Engineer: The target is the AlpA family phage regulatory protein from Pseudomonadota, and the binder is a nanobody of 123 residues. These are the starting sequences.

Target sequence: MTTSADKNTFSPEEQFLRAWDVAKLLGISIPTVWRWAREGKLPKPVKISQRITVWKKTEIIPCVEALQAG
Starting binder sequence: QVQLQESGGGLVQPGGSLRLSCAASGDTSRVYRYGWYRQAPGHQRELVAVKFSYGGTQYTESVKGRFTISRDNARKMVYLQMNSLKPEDTAVYYCNAATLSRYGGPVHVYDYWGQGTQVTVSS

Here is the predicted structure of the unmutated complex.
């Protein structure tokens, strides 16, 4: 459903997470969320505007599930 | 727990292509991210490309448009297709697998590494 144009086009049912939400889901601090995104340890976020950056929930939930695997 | 074996490195002329392969074995069920890193003499190991198990890819700026990371989950293989190679791409290339785990506190990323494969780009 995600197009190849850019990150401004989303699925109608797409859910988004702010850094706070990602931090809570993974059990890490907000600064760690940003550092891991910068370091390639998390999927890249999407800029909705100059001031708002979010993650697609569909990309974060698999990381949470990988943590719980085993 | 996760073992990685690279292959496909070698000597190539500028403008040429190489395809690196990485065979993963062991308990790969908790791997959330595979990647390729490289290290040139006198430099720190740097990220080249990553591919998340359920998601997209990321590339360092200097390789965008030239390198492509891909996966074959059935064969537990990770590949790096390197096109339009330049002398500055000369390095040892390392396959990487990362897991997330909790140990006595906050969540940590654990990295597993192969032994590396040399890529040399020269005339």
């Amino acid at each position: 459903m995600t197009t190849s144009a850019d990150k401004n086009t989303f699925s109608p049912e797409e859910q988004f997470l702010r850094a706070w939400d990602v931090a809570k889901l993974l059990g890490i601090s907000i600064p760690t969320v940003w550092r891991w995104a910068r370091e390639g340890k998390l999927p890249k976020p999407v800029k909705i505007s100059q001031r708002i950056t979010v993650w697609k929930k569909t990309e974060i939930i698999p990381c949470v599930e990988a943590l719980q695997a085993g | 727990q996760v073992q990685l074996q690279e292959s496909g490195g070698g000597l190539v002329q500028p403008g040429g292509s190489l395809r690196l392969s990485c065979a993963a074995s062991g308990d790969t069920s908790r791997v959330y991210r595979y990647g390729w890193y490289r290290q040139a003499p006198g430099h720190q190991r740097e990220l080249v490309a990553v591919k998340f198990s359920y998601g997209g890819t990321q590339y360092t700026e200097s390789v965008k448009g030239r390198f492509t990371i891909s996966r074959d989950n059935a064969r537990k293989m990770v590949y790096l297709q390197m096109n339009s190679l330049k002398p500055e791409d000369t390095a040892v290339y390392y396959c990487n697998a990362a897991t997330l785990s909790r140990y006595g506190g906050p969540v940590h990323v654990y990295d597993y590494w192969g032994q590396g494969t040399q890529v040399t780009v020269s005339s």

How does the starting design sit?

Analyst: Every structure and binding effect discussed here is a computed estimate that only experiments could confirm. Residues are numbered sequentially along each chain, not by an antibody scheme.

In the model, all three binder loops touch the target. In CDR1, the side chains of R30, Y32 and R33 hydrogen-bond to the backbone of target A69, K41 and G40. In CDR2, F52 lies against target K41, L42 and P43, Y54 meets P62, and Q58 hydrogen-bonds to the backbone of L42. In CDR3, L100 nestles among W36, C63 and L67, V107 touches L67, and V109 covers W36 and K41. One awkward spot is binder K64, close to target K44 with the same charge. This design is the first reference.

Engineer: The first candidate carries one edit, R30N, in CDR1. R30 hydrogen-bonds to the backbone of target A69 and rests on that residue. What happens?

Analyst: The edit is predicted to be neutral, so the reference stays. N30 still rests on A69 but loses the hydrogen bond. That bond probably contributes little here.

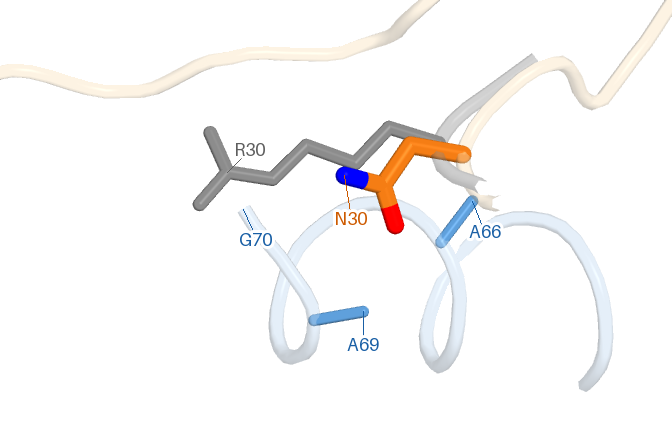
Close-up of R30N, with the old side chain in gray, the new one in orange and target residues A66, A69 and G70 in blue. Dashes in these pictures mark polar contacts in a single prediction; the discussion ignores those that don't recur across predictions.

Engineer: Next, R30Y and Y32F together. R30 has the A69 contacts, while Y32 hydrogen-bonds to the backbone of target K41 and touches K41 and C63.

Analyst: The pair is predicted to be deleterious, and the reference is kept. The model gives no reliable placement for either new side chain. Phenylalanine lacks tyrosine's hydroxyl, so losing the bond to K41 may be part of the cost, though the edits can't be separated.

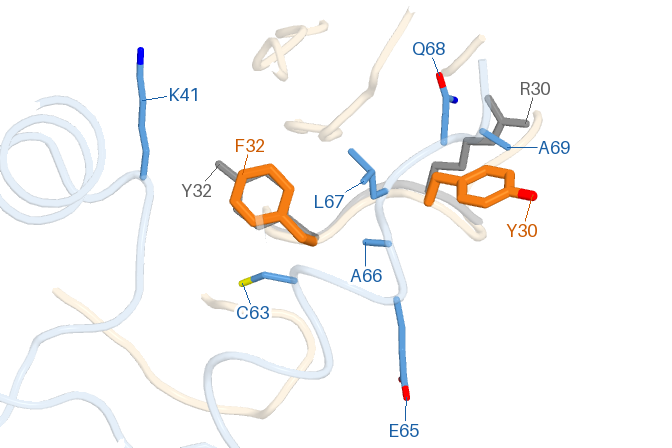
Close-up of R30Y and Y32F, with target residues K41, C63, E65, A66, L67, Q68 and A69.

Engineer: The same two positions again, now as R30A and Y32H. The old contacts are unchanged: A69 for R30, K41 and C63 for Y32.

Analyst: This candidate is also predicted to be deleterious; the reference stands. The new contacts can't be read with confidence. Histidine's smaller, more polar ring may suit C63 less well than tyrosine's, but R30A could share the blame.

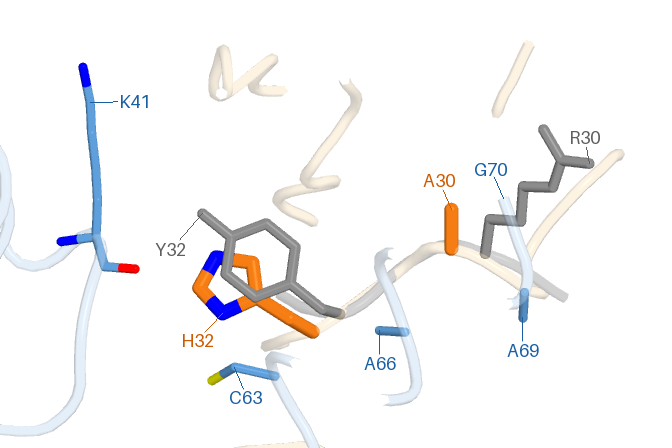
Close-up of Y32H and R30A, with target residues K41, C63, A66, A69 and G70.

Engineer: Now a single CDR3 edit, L100I. L100 sits against target W36, C63 and L67.

Analyst: It is predicted to be deleterious, so L100 remains in the reference. Where I100 would settle is uncertain. The two side chains are equally greasy but branch differently, so shape probably matters in this pocket.

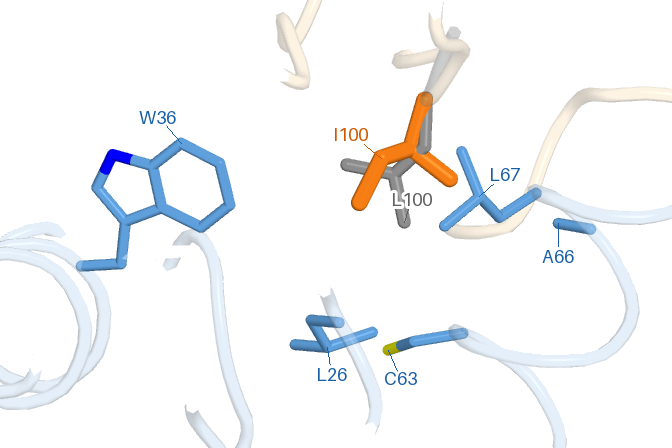
Close-up of L100I, with target residues L26, W36, C63, A66 and L67.

Engineer: Consider R30G with H108P. R30 contacts A69, whereas H108, in CDR3, has no steady contact with the target.

Analyst: Together they are predicted to be deleterious, and the reference doesn't change. The modelled pose is too uncertain to show what replaces the old contacts. Proline restricts the backbone, which may disturb CDR3, but nothing isolates that effect from R30G.

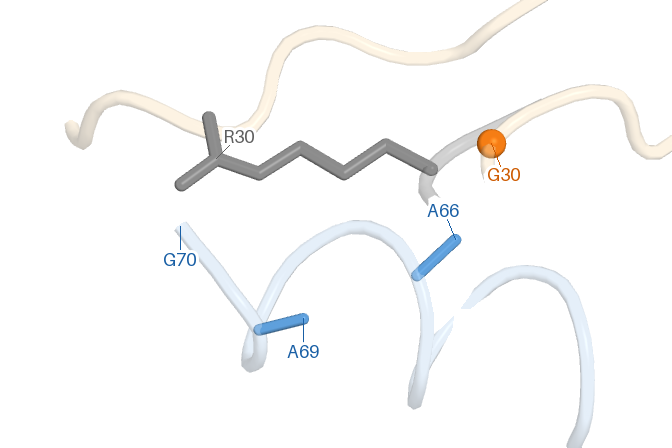
Close-up of R30G, with target residues A66, A69 and G70.

Engineer: R30I and V109I come next. R30 holds A69 as before, and V109 covers target W36 and K41.

Analyst: The pair is predicted to be beneficial and becomes the new reference. I30 only grazes A69 and G70, while I109 keeps both of V109's contacts. Elsewhere, Y32 no longer rests on K41, though its hydrogen bond stays, and R33 loses its bond to G40. The contact list therefore doesn't explain the gain; more nonpolar bulk beside W36 is one possibility.

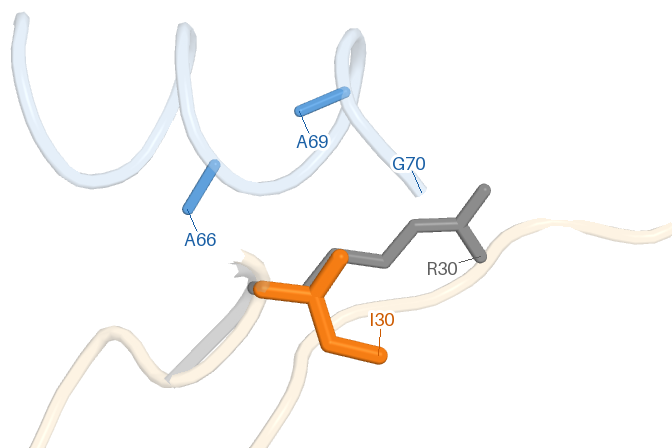
Close-up of R30I, with target residues A66, A69 and G70.

Engineer: From that reference, Y32A and I109V. Y32 hydrogen-bonds to the K41 backbone and touches C63; I109 lies on W36 and K41.

Analyst: This candidate is predicted to be strongly deleterious, leaving the reference in place. Neither new residue has a dependable position. Alanine can supply neither the ring nor the hydroxyl of tyrosine, a likely part of the loss, although I109V changes too.

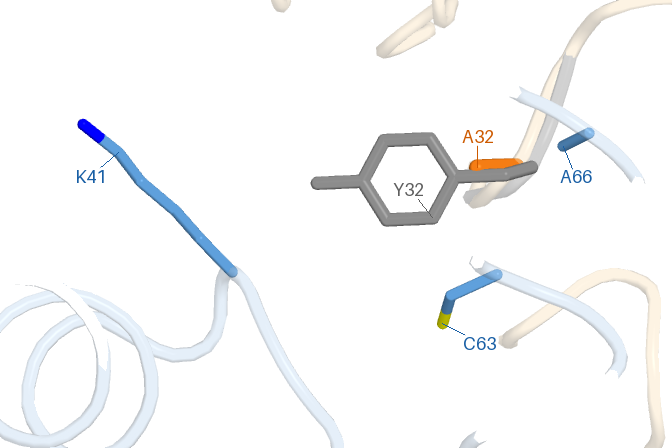
Close-up of Y32A, with the variant laid onto the earlier design's pose and target residues K41, C63 and A66.

Engineer: What about V107L alone? V107, in CDR3, now touches target I28 and L67.

Analyst: It is predicted to be strongly deleterious, and V107 stays. The model doesn't settle on a binding pose. Leucine is larger than valine, so the likely problem is a lack of room.

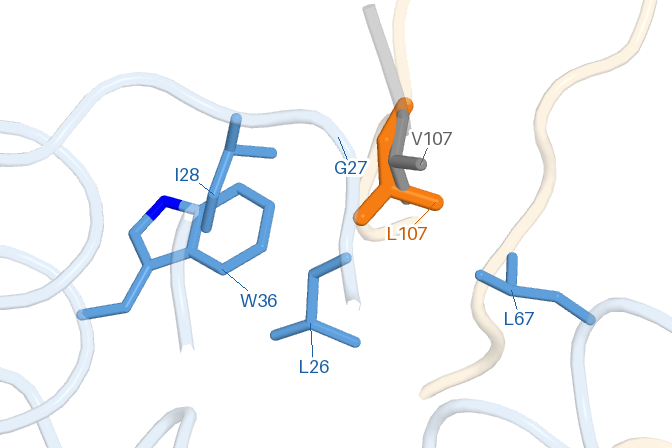
Close-up of V107L, with target residues L26, G27, I28, W36 and L67.

Engineer: Then Y54N with V107I. Y54, in CDR2, leans on target P62, and V107 has the same I28 and L67 contacts.

Analyst: The two are predicted to be deleterious, so the reference holds. Their new contacts remain unresolved. Asparagine gives up the aromatic ring that meets P62, which may hurt, but the share owed to V107I is unknown.

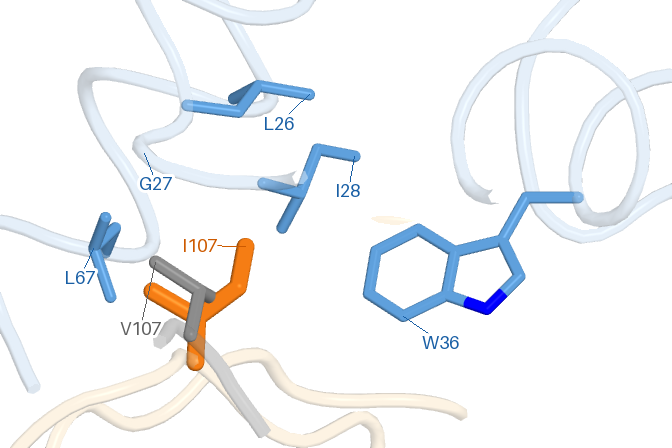
Close-up of V107I, with target residues L26, G27, I28, W36 and L67.

Engineer: Y32I is a single edit. It replaces the tyrosine that hydrogen-bonds to the K41 backbone and touches C63.

Analyst: Alone, it is predicted to be strongly deleterious, and Y32 is retained. No trustworthy placement emerges for I32. Isoleucine is nonpolar and can't make the side-chain hydrogen bond to K41, a plausible reason for the loss.

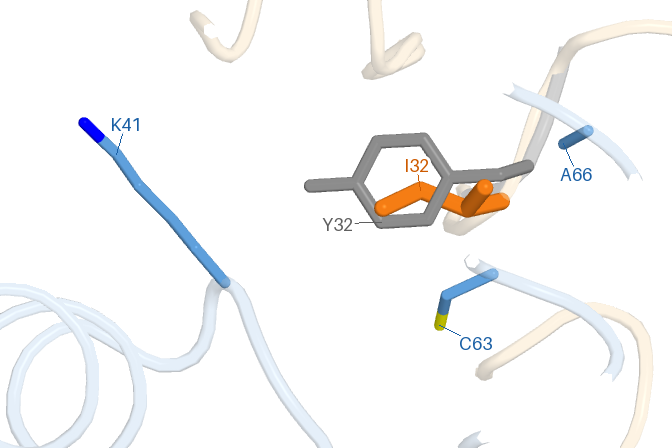
Close-up of Y32I, with target residues K41, C63 and A66.

Engineer: Two CDR1 edits now: I30Y and R33H. I30 grazes A69 and G70, and R33 lies along target K41.

Analyst: They are predicted to be strongly deleterious together; the reference survives. The predicted pose is too unsure to list new contacts. Histidine is shorter than arginine and may cover K41 less well, though I30Y may matter as much.

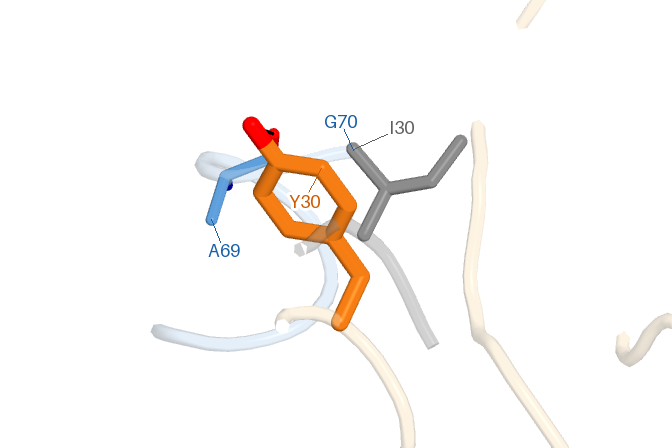
Close-up of I30Y, with target residues A69 and G70.

Engineer: Back to position 107 with V107T alone. V107 rests on I28 and L67.

Analyst: This edit is predicted to be strongly beneficial and sets a new reference. The side chain of T107 hydrogen-bonds to the backbone of target L26, its own backbone pairs with that of G27, and it still touches L67. The backbones of L100 and R102 also now bond to that of Q68, and I30 reaches Q68. Threonine is close to valine in size but brings a hydroxyl, which probably explains much of the gain.

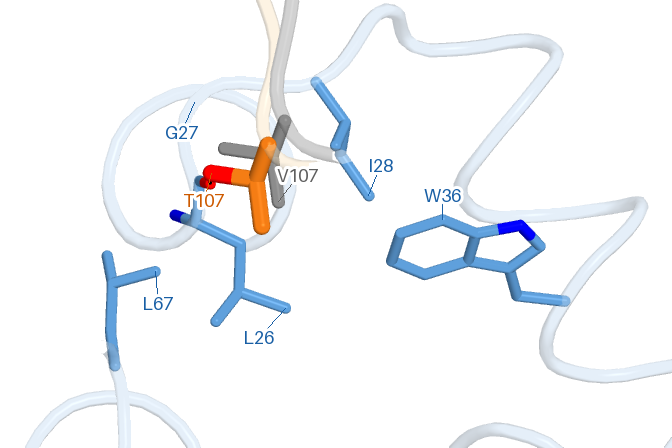
Close-up of V107T, with target residues L26, G27, I28, W36 and L67.

Engineer: On that reference, G56S in CDR2 and S101H in CDR3. G56 has no steady contact, and S101 only brushes L67 and Q68.

Analyst: The pair is predicted to be beneficial, and both edits are carried forward. S56 comes lightly near P43 and E59, while H101 rests firmly on Q68. The larger histidine offers more contact surface, but the gain can't be assigned to either edit.

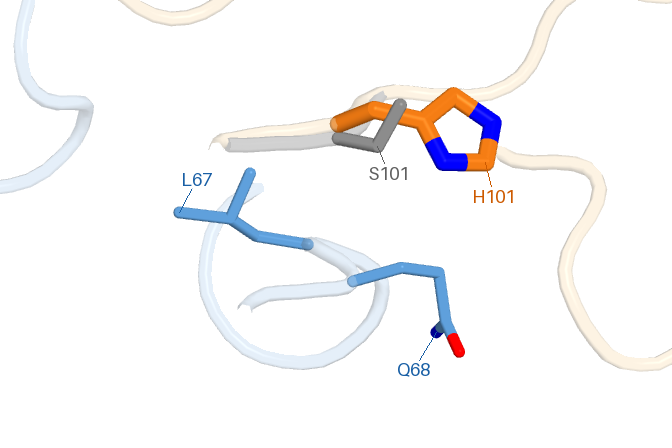
Close-up of S101H, with target residues L67 and Q68.

Engineer: R33K and P106V next. R33 lies on K41, and P106 lightly touches target G27.

Analyst: This candidate is predicted to be strongly deleterious, so the reference is unchanged. K33 still lies on K41, but V106 has no steady contact. T107 gains I28 yet loses its backbone bond with G27, and R102 gains L67. The lost bond may contribute; which edit causes it is unclear.

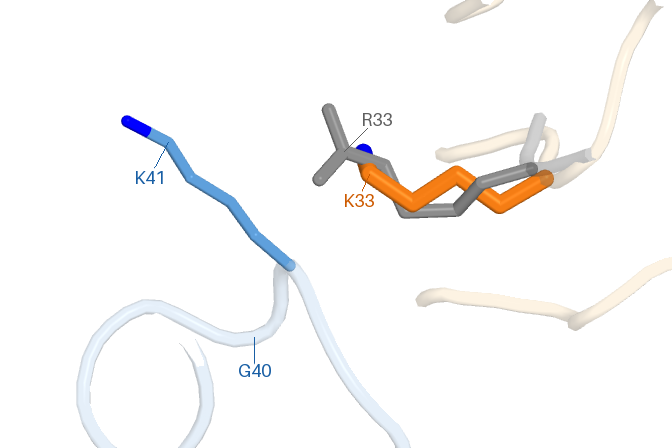
Close-up of R33K, with target residues G40 and K41.

Engineer: Y32P and F52W? Y32 has its K41 bond and C63 contact, and F52 spans target K41, L42 and P43.

Analyst: Together they are predicted to be strongly deleterious, and neither is kept. The model can't place the new residues reliably. Proline has no hydroxyl to replace tyrosine's bond, a likely cost, while the effect of F52W stays hidden.

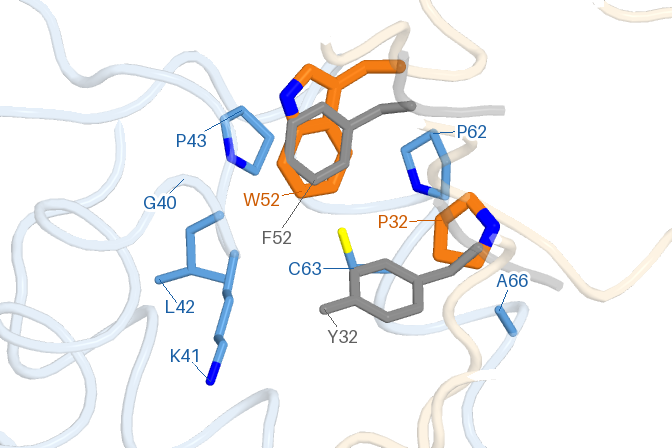
Close-up of F52W and Y32P, with target residues G40, K41, L42, P43, P62, C63 and A66.

Engineer: L100W and T107Y both enlarge CDR3 side chains. L100 touches W36, C63 and L67, with a backbone bond to Q68; T107 bonds to L26 and G27 and touches L67.

Analyst: The combination is predicted to be strongly deleterious, and the reference remains. No clear set of new contacts can be given. Both aromatic rings are probably too bulky for a site filled by smaller side chains, though either alone might account for the loss.

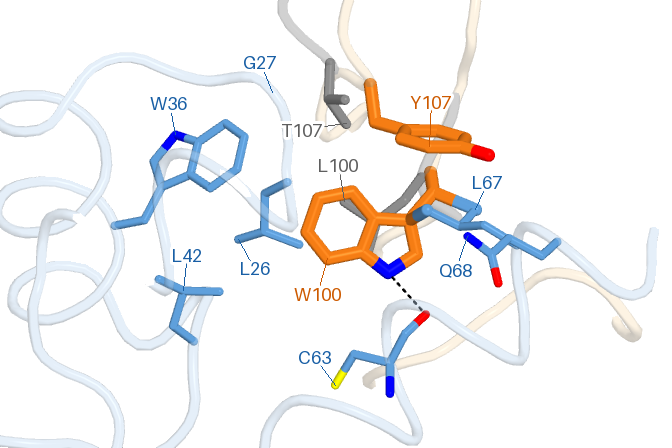
Close-up of L100W and T107Y, with target residues L26, G27, W36, L42, C63, L67 and Q68.

Engineer: Y32L with H101N. Y32 still has K41 and C63, and H101 rests on Q68.

Analyst: They are predicted to be strongly deleterious, leaving the reference as it is. The replacements have no well-defined position. Leucine can't make tyrosine's side-chain hydrogen bond, which fits the loss, but H101N may add to it.

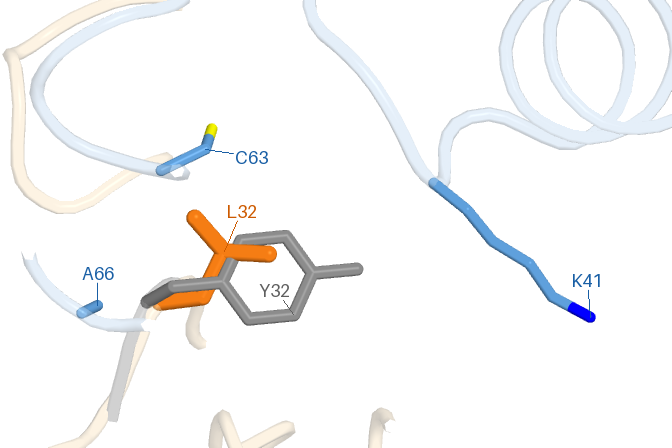
Close-up of Y32L, with the variant laid onto the earlier design's pose and target residues K41, C63 and A66.

Engineer: And Y103F with I109Q, both in CDR3? Y103 touches target G70, and I109 covers W36 and K41.

Analyst: That candidate is predicted to be strongly deleterious and isn't adopted. Yet F103 keeps G70, Q109 keeps W36 and K41, and R33 even regains its bond to the G40 backbone. The contacts don't explain the drop. Polar glutamine may be a poorer partner for W36, but Y103F can't be excluded.

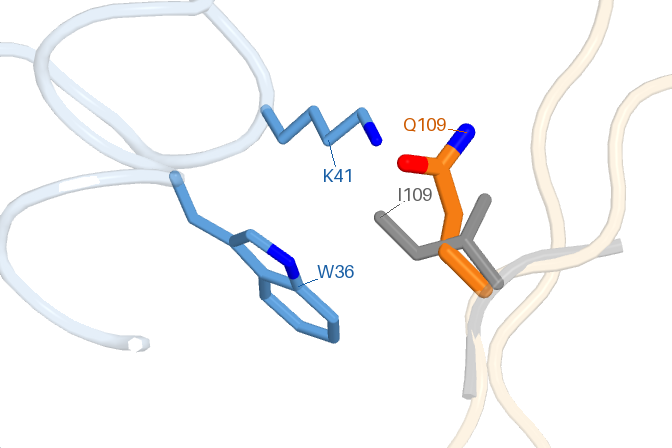
Close-up of I109Q, with target residues W36 and K41.

Engineer: Which design ends up best?

Analyst: The best is the reference carrying R30I, G56S, S101H, V107T and V109I. Against the starting design, it is predicted to be strongly beneficial.

Final binder sequence: QVQLQESGGGLVQPGGSLRLSCAASGDTSIVYRYGWYRQAPGHQRELVAVKFSYGSTQYTESVKGRFTISRDNARKMVYLQMNSLKPEDTAVYYCNAATLHRYGGPTHIYDYWGQGTQVTVSS

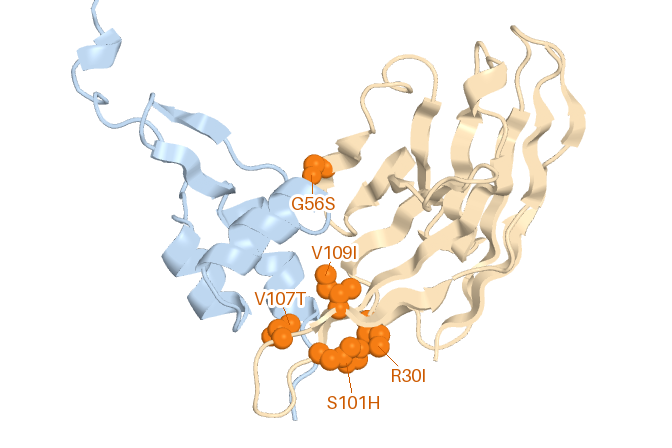
The whole final complex, with the target in pale blue, the binder in pale orange and the side chains that differ from the start as orange spheres.

Engineer: So what does this target want from a binder?

Analyst: The predictions favor a tyrosine at 32, combining a ring beside C63 with a hydrogen bond to the K41 backbone. Every replacement tried there loses, and Y32I does so alone.

At 107 they favor a small side chain with a hydroxyl, able to bond to the L26 backbone. V107T gains alone and the larger V107L fails alone, so bulk there is best avoided. At 100, leucine suits the pocket of W36, C63 and L67 better than isoleucine does.

Other lessons are less certain because edits came together. Position 109 seems to want a nonpolar side chain over W36, and isoleucine is in the best design. Histidine at 101 gives useful contact with Q68. Arginine at 33 and tyrosine at 54 look worth keeping, as does F52 over K41, L42 and P43, but no edit tests them alone. Position 30 is more tolerant: asparagine is neutral there, and isoleucine appears in a winning pair.

Finally, general chemistry advises against more positive charge near target K44, where binder K64 already sits close. No candidate tests that.